# Reading a nanobody interface on a DUF7884 domain, one mutant at a time

The target is a DUF7884 domain-containing protein from a bacterial candidate phylum, and the binder is a nanobody, a single antibody domain that grips mainly through three loops: CDR1, CDR2 and CDR3.

Target sequence: MIARLLPSPTAARAAAILREVFSGIQGPLSFRLWDGTGVPLSGDKPLCMVAIKSPEAFLHLIRNPSPYHFAEAYVQGKIDLEGDLFSVMPVANQLEEVRLPLLQKLRLVLSLWRR

Starting nanobody: QVQLVESGGGLVQAGGTLKLSCAASGSISSILQSAWYRQAPGKQRELVASITRNDRTIYADSVKGRFTISKDNAENTLYLRMNSLKPEDTAVYYCKAFILSDRELGAYWGQGTQVTVSS

Co-folded model of the target and the binder:
């Protein structure tokens, strides 16, 4: 991550970033941010919820988003995974398949954020 | 490189008890969720019970109060204690685990263990 120090984002800004980062990814997954804001990946009812507990946890994940780093954050208690974790495998596969374009997109968004 | 191996199946009389084990081996950093499924002849595989890393459990209605899922994180082992067994519990029992290993995340199945409950 080449981005400079970032201020802690509001939940609204974090939601917008998540929508951009995951715009090409579908699955039975939704995010819940620290203020209760939901960010679903599809119109269907989610089978798994990713609870991001703080702006700091969000920034940690977004600097290098991958299925591995999400799993690591869960193990460390920085996020919570609720419901059927097996159901997120299709989302994880999609994230791995488009990771390079996703990282380029994220760097652009974070660069604009500093402005 | 992760392998799951079930054991503890066998033949038991109705009303009896069995304890199934599933040992996970290989390069394992953490197990995020584990589950037992079963498949009776001519039926689809169905969830029996699951447990997350944070000890959240789900049971199929047909086994609530009779079966208990548990885990041993230090030994990477999943258990299913089955009490008050019924002939309709006869099936091949499979373990499934969602595992973080060597910078890889994946779901794995065991090969299954037969449970037969005679009337």
């Amino acid at each position: 991550m080449i981005a400079r120090l970032l201020p802690s984002p509001t939940a609204a800004r974090a939601a917008a970033i998540l929508r951009e980062v995951f715009s090409g990814i579908q699955g039975p997954l939704s995010f819940r941010l620290w203020d209760g804001t939901g960010v679903p990946l599809s119109g269907d009812k989610p089978l798994c919820m990713v609870a991001i507990k703080s702006p700091e946890a969000f920034l940690h994940l977004i600097r290098n988003p991958s299925p591995y780093h999400f799993a690591e954050a869960y193990v460390q208690g920085k996020i919570d995974l609720e419901g059927d974790l097996f159901s997120v495998m299709p989302v994880a596969n999609q994230l791995e398949e488009v990771r390079l374009p996703l990282l380029q997109k994220l760097r652009l968004v974070l660069s604009l954020w500093r402005r | 490189q992760v392998q799951l191996v079930e054991s503890g199946g066998g033949l038991v009389q109705a009303g009896g008890t069995l304890k199934l084990s599933c040992a996970a081996s290989g390069s394992i950093s953490s197990i995020l969720q584990s589950a037992w499924y079963r498949q009776a002849p001519g039926k689809q595989r169905e969830l029996v019970a699951s447990i997350t890393r944070n000890d959240r459990t789900i049971y199929a209605d047909s086994v609530k109060g009779r079966f208990t899922i548990s885990k041993d994180n230090a030994e990477n082992t999943l258990y299913l204690r089955m009490n008050s067994l019924k002939p309709e519990d006869t099936a091949v029992y499979y373990c499934k685990a969602f595992i973080l290993s060597d910078r890889e995340l994946g779901a794995y199945w065991g090969q299954g263990t037969q449970v037969t409950v005679s009337s």

Residues are numbered sequentially along each chain as shown. All the structures and outcomes below are computed, inferred from how a model rates each interface, and none has been measured.

The site on the target is mostly nonpolar. Helical residues Pro67, Tyr68, Ala71, Tyr74 and Val75 line one part of it, and Leu85, Phe86, Val88 and Met89, also helical, line another. Between them in sequence lies a more acidic stretch, with Asp80, Leu81 and Glu82 in a strand and Gly83 in a loop.

In the starting model, the nanobody's CDR1 places Leu32 against Ala71 and Tyr74, and Gln33 against Leu85 and Phe86, with hydrogen bonds to their backbone. In CDR2, Arg53 lies on Tyr74 and Val75, while Arg56 forms a salt bridge with Asp80. CDR3 brings Lys96 to Phe86, Phe98 to Leu85, Phe86 and Met89, Leu100 to Tyr68 and Ala71, and Leu105 to Pro67 and Ala71.

Each mutant below is compared with the current lead, the best design up to that point. The starting nanobody is the first lead.

1. What happens when CDR1 gains an aromatic ring and a CDR3 leucine becomes its branched isomer, in Gln33Tyr/Leu105Ile? Result: predicted binding is far weaker, and the current lead stays. Gln33 had hydrogen bonds to the backbone of Leu85 and Phe86, and Leu105 sat on Pro67 and Ala71. The model finds no reliable placement for the mutant, so its new contacts can't be read. One possible reason is that the bulkier tyrosine fits poorly at 33, but the two changes came together and the blame can't be divided.

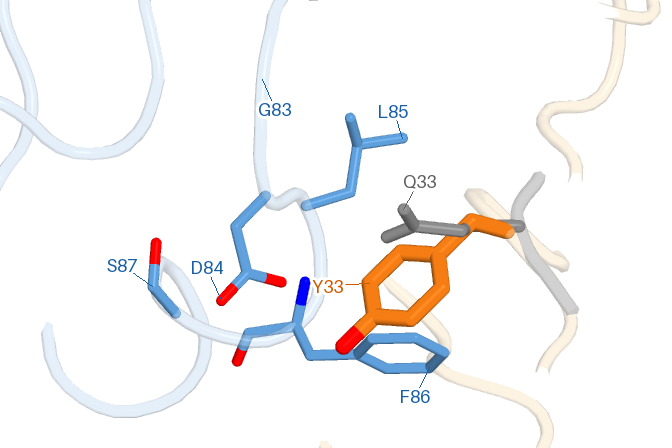
Gln33Tyr laid onto the earlier design's pose, near target residues Leu85 and Phe86, with the old side chain gray, the new one orange and the target's residues blue. Dashes in these pictures mark polar contacts in a single prediction; a bond that most other predictions lack is treated as absent in the text.

2. How does CDR3 respond to a smaller nonpolar side chain and the loss of a negative charge, in Phe98Leu/Asp102Asn? Result: the modelled interaction gets stronger, and this mutant becomes the current lead, carrying Leu98 and Asn102. Leu98 keeps all three of Phe98's neighbours, Leu85, Phe86 and Met89. Residue 102 has no steady target contact before or after. Nearby, Leu105 now also reaches Met89, which may contribute, though the pair doesn't show which change matters.

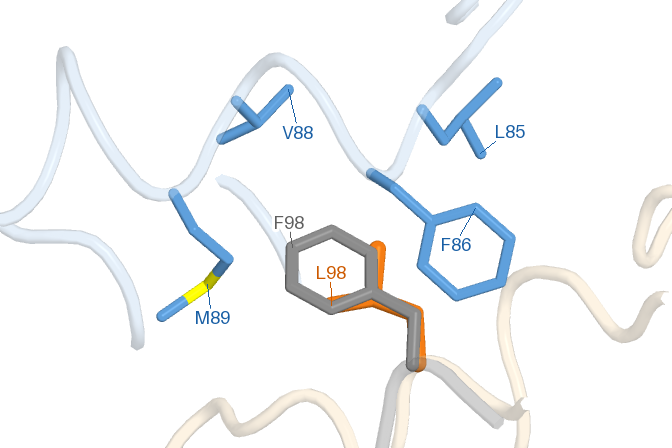
Phe98Leu beside target residues Leu85, Phe86, Val88 and Met89.

3. Does CDR1 need the small polar side chain that Ser30Gly removes? Result: the change is predicted to be tolerated, with affinity about level, and the current lead stays. Both Ser30 and Gly30 only graze Val75, so there was probably little to lose. Elsewhere, Leu100 picks up Glu72 while Gln33 gives up a hydrogen bond to the backbone of Gly83.

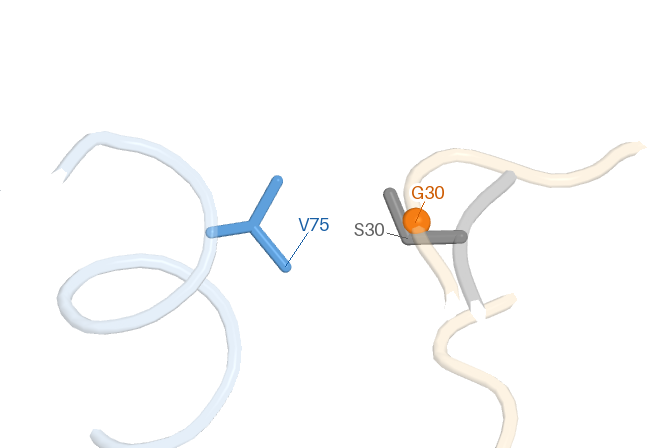
Ser30Gly near target residue Val75.

4. Can a rigid proline stand in for leucine late in CDR3, as Leu105Pro? Result: this mutant is predicted to bind more weakly, and the current lead stays. Leu105 touched Pro67, Ala71 and Met89; Pro105 keeps the first two but loses Met89. The smaller nonpolar contact is a likely reason for the drop.

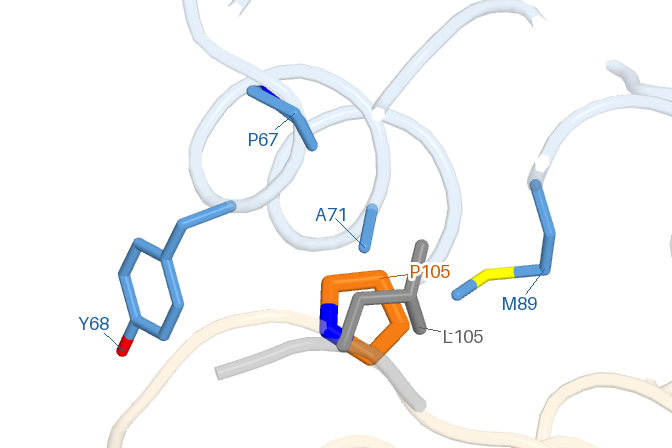
Leu105Pro among target residues Pro67, Tyr68, Ala71 and Met89.

5. What if CDR2 trades a long, positively charged side chain for a nonpolar one, in Arg53Leu? Result: predicted affinity increases, and Leu53 joins Leu98 and Asn102 in the current lead. The neighbours are the same before and after, Tyr74 and Val75, so the gain doesn't come from new partners. An uncharged, nonpolar side chain probably suits Val75 and the ring of Tyr74 better than arginine does, and since this change was made alone, the improvement belongs to it.

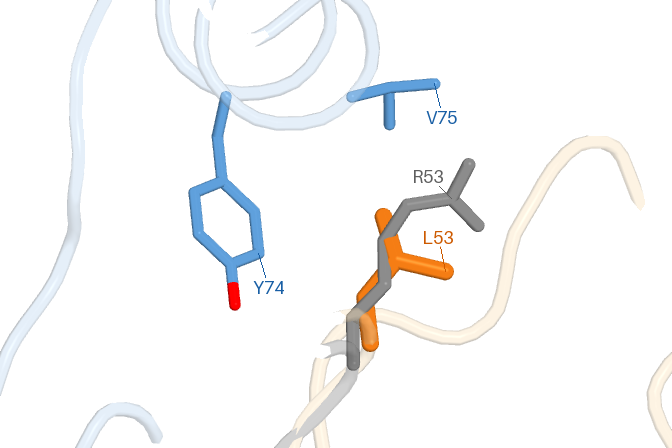
Arg53Leu against target residues Tyr74 and Val75.

6. How does CDR3 fare with a short polar side chain in place of lysine and a side chain added at a glycine, in Lys96Thr/Gly106Asn? Result: the modelled interaction gets weaker, and the current lead stays. Thr96 still meets Phe86, as Lys96 did, but Gly106's light touch on Met89 disappears. Around them, Ala35 leaves Phe86, Thr52 leaves Leu85 and Leu105 leaves Met89, while Ala107 gains Phe86. This net loosening fits the result, but neither change can be singled out.

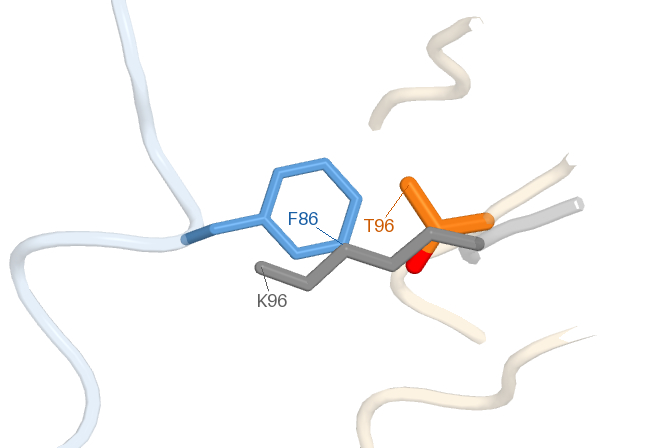
Lys96Thr facing target residue Phe86.

7. Will CDR1 accept a positive charge in place of a nonpolar side chain, as Leu32Arg? Result: the change is predicted to be severely damaging, and the current lead stays. Leu32 sat on Ala71 and Tyr74, and with Arg32 the model can't settle on a dependable pose. The likely reason is that a charged side chain is poorly suited to this largely nonpolar patch.

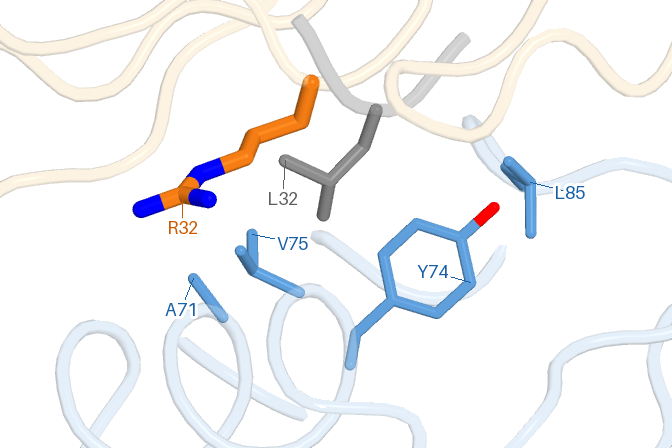
Leu32Arg near target residues Ala71, Tyr74, Val75 and Leu85.

8. What do a negative charge in CDR1 and an aromatic ring in CDR3 do together, in Gln33Glu/Leu105Tyr? Result: predicted binding is much weaker, and the current lead stays. Glu33 retains the hydrogen bond to the backbone of Leu85 and the contacts with Leu85 and Phe86, but its charge now lies close to the target's Asp84. That repulsion is a plausible cause. Tyr105 also exchanges Ala71 for Pro67 and Ala92 while keeping Met89, and Thr52 loses Leu85, so the fault can't be pinned on one change.

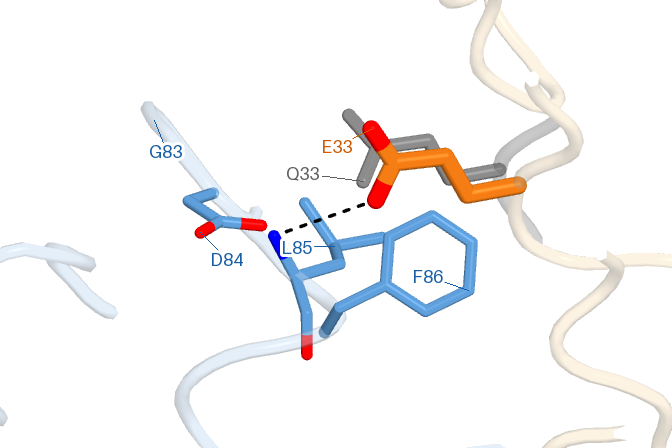
Gln33Glu near target residues Gly83, Asp84, Leu85 and Phe86.

9. Is an aromatic ring a good replacement for the CDR3 lysine, as Lys96Tyr? Result: predicted affinity decreases, and the current lead stays. Lys96 and Tyr96 both rest against Phe86, and no other contact changes. The contacts therefore don't explain the loss; they show only that touching the same residue doesn't guarantee an equal interface.

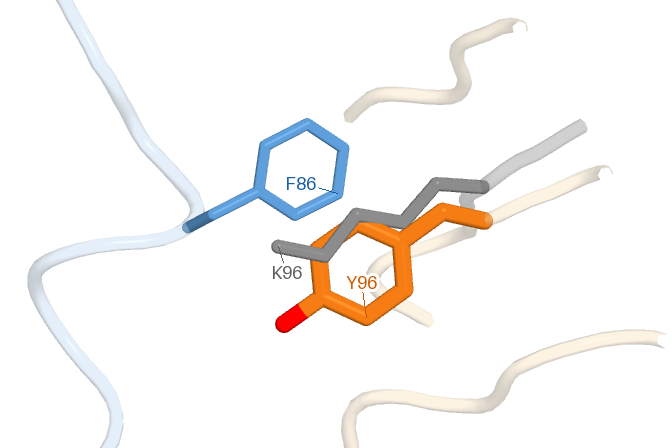
Lys96Tyr facing target residue Phe86.

10. Can CDR1 do without a polar side chain while CDR3 gains a larger nonpolar one, in Gln33Val/Ala107Met? Result: predicted binding is essentially unchanged, and the current lead stays. Val33 keeps Leu85 and Phe86 but loses the hydrogen bond to the backbone of Leu85. Met107 makes fuller contact with Phe86 and Met89 than Ala107 did, while Leu98 lets go of Leu85. These gains and losses may offset each other.

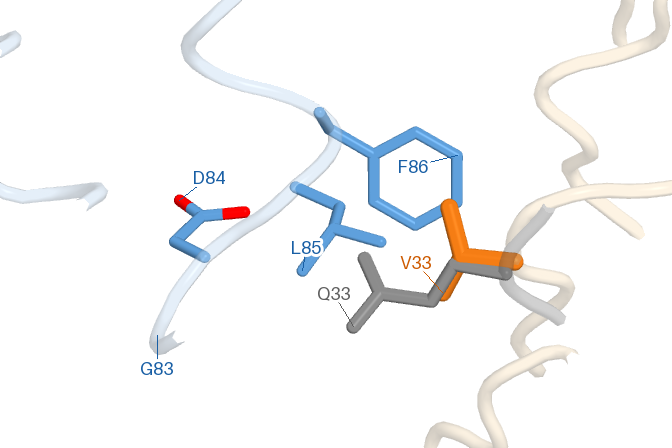
Gln33Val near target residues Gly83, Asp84, Leu85 and Phe86.

11. How does CDR3 take a flexible nonpolar side chain followed by a proline, in Leu105Met/Gly106Pro? Result: this mutant is predicted to bind far more weakly, and the current lead stays. Met105 keeps Ala71 and Met89 and adds Pro67, so contact at 105 isn't what is missing. Pro106 loses the slight touch on Met89, Thr52 loses Leu85 and Leu100 loses Ala71. Proline's rigidity may disturb the loop, but the paired changes leave that unproven.

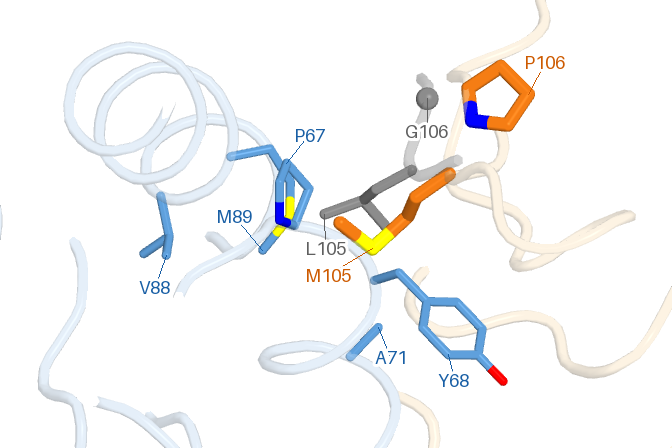
Leu105Met/Gly106Pro around target residues Pro67, Tyr68, Ala71, Val88 and Met89.

12. What follows from shortening the CDR1 amide and adding an acid to CDR3, in Gln33Asn/Ala107Asp? Result: the pair is predicted to be advantageous, and the current lead now carries Asn33, Leu53, Leu98, Asn102 and Asp107. Asn33 still meets Leu85 and Phe86, though without the hydrogen bond to the backbone of Leu85. Asp107 makes a fuller contact with Met89, where Ala107 had only brushed Phe86 and Met89. These modest shifts don't clearly explain the gain, and it can't be assigned to either change.

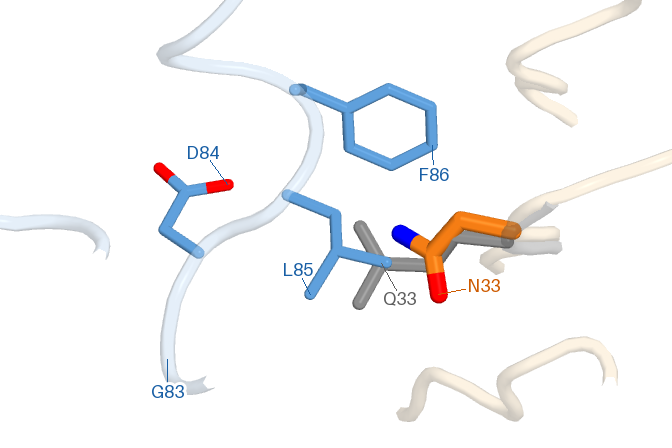
Gln33Asn near target residues Gly83, Asp84, Leu85 and Phe86.

13. Do a ring in CDR2 and a positive charge in CDR3 help or hurt, in Leu53Phe/Gly106Arg? Result: predicted binding is weaker, and the current lead stays. Phe53 covers the same Tyr74 and Val75 as Leu53, and Arg106 touches Met89 as lightly as Gly106 did. The one recorded loss is Leu98's contact with Leu85. That may contribute, but the source of the drop remains unclear.

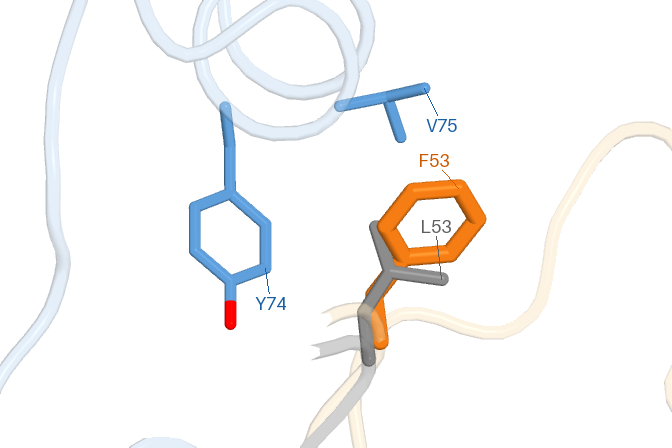
Leu53Phe against target residues Tyr74 and Val75.

14. What does a negative charge do in CDR2, as Asn54Asp? Result: predicted affinity holds about steady, and the current lead stays. Asn54 only brushed Tyr74 and Asp80. Asp54 forms a hydrogen bond with Tyr74 but puts its charge near Asp80, and Arg56 swaps its salt bridge with Asp80 for a hydrogen bond to Tyr74. The new hydrogen bonds may compensate for the lost salt bridge and the repulsion.

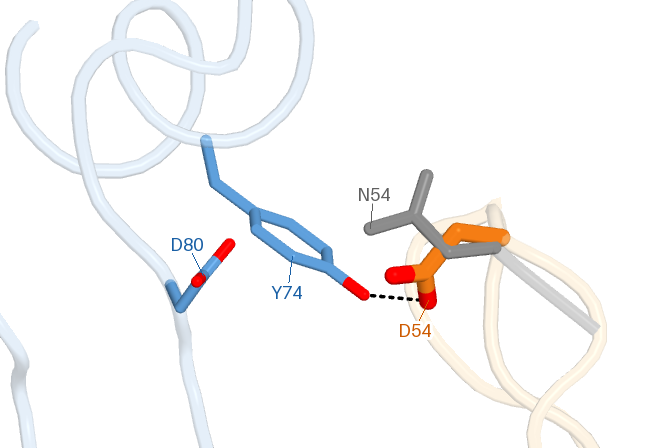
Asn54Asp near target residues Tyr74 and Asp80.

15. Is there room in CDR3 for a large aromatic side chain where glycine sits, as Gly106Phe? Result: the modelled interaction gets weaker, and the current lead stays. Despite its size, Phe106 meets Met89 no more than glycine did, and neighbouring Asp107 loses its contact with that residue. The added bulk probably disturbs the local fit without earning new contact.

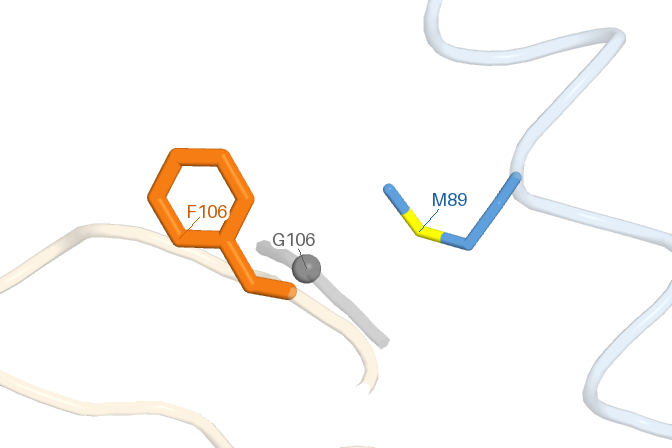
Gly106Phe near target residue Met89.

16. Does CDR3 benefit from a very large aromatic and a more flexible nonpolar side chain, in Lys96Trp/Leu100Met? Result: the pair is predicted to be highly damaging, and the current lead stays. Trp96 keeps Phe86 and adds Leu85, and Met100 holds Tyr68 and Ala71 just as Leu100 did. Trp109 gains Phe86, yet Asn33 and Ala35 both lose it and Thr52 loses Leu85. Bulky Trp96 may be crowding out these neighbours, although Met100 can't be excluded as a cause.

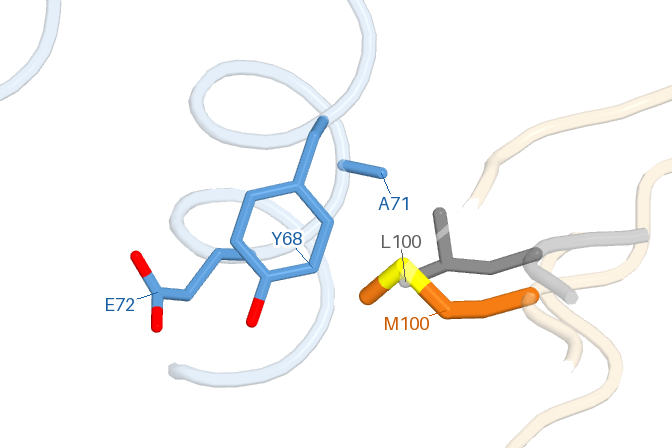
Leu100Met near target residues Tyr68, Ala71 and Glu72.

17. How does the present background respond to a charge in CDR1 and a histidine in CDR3, in Leu32Arg/Gly106His? Result: predicted binding is far weaker, and the current lead stays. Leu32 had been resting on Ala71, Tyr74 and Val75, and Gly106 lightly on Met89. The model again gives no trustworthy pose. Leu32Arg alone had a similarly large effect earlier, so it is probably enough to account for this one, and His106 can't be judged.

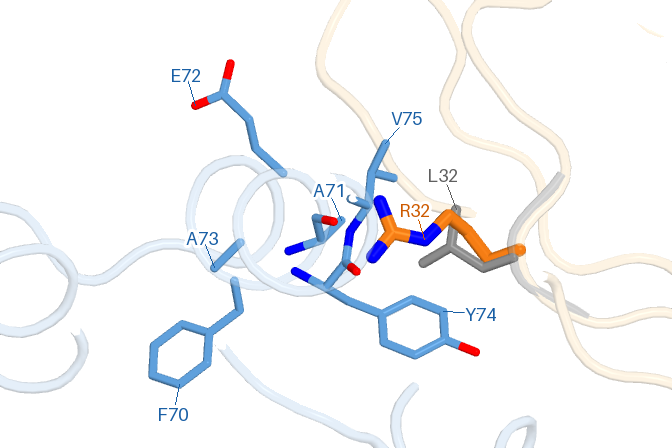
Leu32Arg laid onto the earlier design's pose, near target residues Ala71, Tyr74 and Val75.

18. Can CDR3 manage with a shorter nonpolar side chain and an amide in place of the acid, in Leu105Val/Asp107Asn? Result: the pair is predicted to be tolerated, with little change in affinity, and the current lead stays. Val105 keeps Pro67 and Met89 but gives up Ala71. Asn107 keeps Met89, adds Phe86 and forms a hydrogen bond to its backbone. That gain may balance the loss at 105.

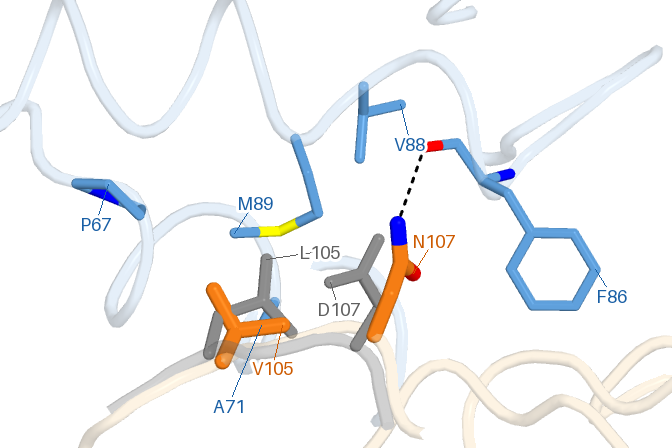
Leu105Val/Asp107Asn among target residues Pro67, Ala71, Phe86, Val88 and Met89.

19. What if residue 105 becomes acidic beside the same amide, in Leu105Asp/Asp107Asn? Result: this mutant is predicted to bind far more weakly, and the current lead stays. Asp105 loses Pro67 and Ala71 and only skims Met89. Asn107 again bonds to the backbone of Phe86, but Leu98 loses Leu85, and both Leu100 and Arg103 lose Tyr68. Since Asn107 was tolerated alongside Val105, the harm probably comes from Asp105, a charge placed in a nonpolar setting.

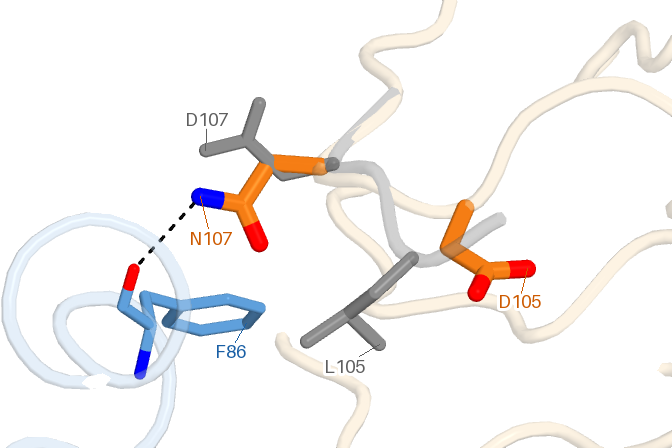
Leu105Asp/Asp107Asn, with the old binder laid onto the new pose, near target residue Phe86.

The overall best is therefore the Gln33Asn/Ala107Asp mutant, which also carries Arg53Leu and Phe98Leu/Asp102Asn. It is predicted to bind much more tightly than the starting nanobody.

Final nanobody: QVQLVESGGGLVQAGGTLKLSCAASGSISSILNSAWYRQAPGKQRELVASITLNDRTIYADSVKGRFTISKDNAENTLYLRMNSLKPEDTAVYYCKALILSNRELGDYWGQGTQVTVSS

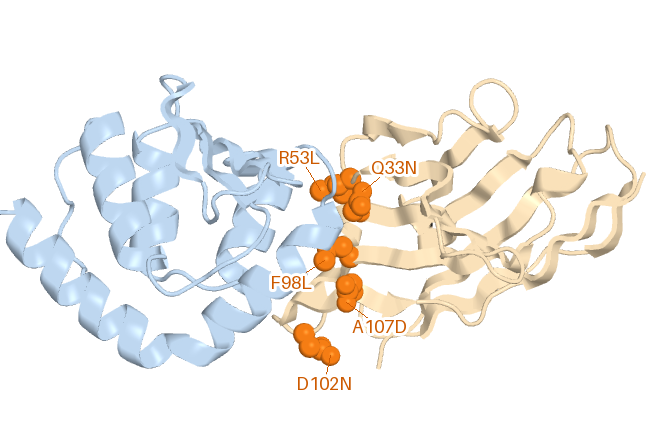
The whole final complex, with the target pale blue, the nanobody pale orange and the side chains that differ from the start shown as orange spheres.

What does this target want from a binder? The predictions favor a nonpolar surface laid across both helical parts of the site, with polar groups kept to selected places. Leu32 should stay nonpolar against Ala71, Tyr74 and Val75, since arginine there was very damaging in both backgrounds. Leucine is also favored over arginine at 53, facing Tyr74 and Val75. Leu98 and Leu100 cover much of the remaining nonpolar surface, though the evidence for each comes only from paired changes.

At 105, leucine is the safest choice. Valine was tolerated beside Asn107, proline was weaker on its own, and aspartate looks especially poor. At 33, a neutral side chain seems best: asparagine is in the winning pair and valine was tolerated in another, while an acid would sit near the target's Asp84. The tyrosine and glutamate mutants at 33 both failed badly in the predictions, but each also changed 105.

Lys96 is worth keeping against Phe86. Tyrosine was weaker alone, and threonine and tryptophan were weaker in pairs. Gly106 is best left without a side chain, as phenylalanine alone was unfavorable and no paired replacement helped. Asp107 belongs to the best design, but its own share of the gain is unknown.

Around the acidic stretch, Arg56 can pair with Asp80, although the Asn54Asp result suggests that this salt bridge can be traded for other polar contacts. Position 30 appears permissive, at least to glycine. Above all, the predictions advise against putting charge into the nonpolar contacts at 32 and 105, or adding bulk at 106 merely to fill space.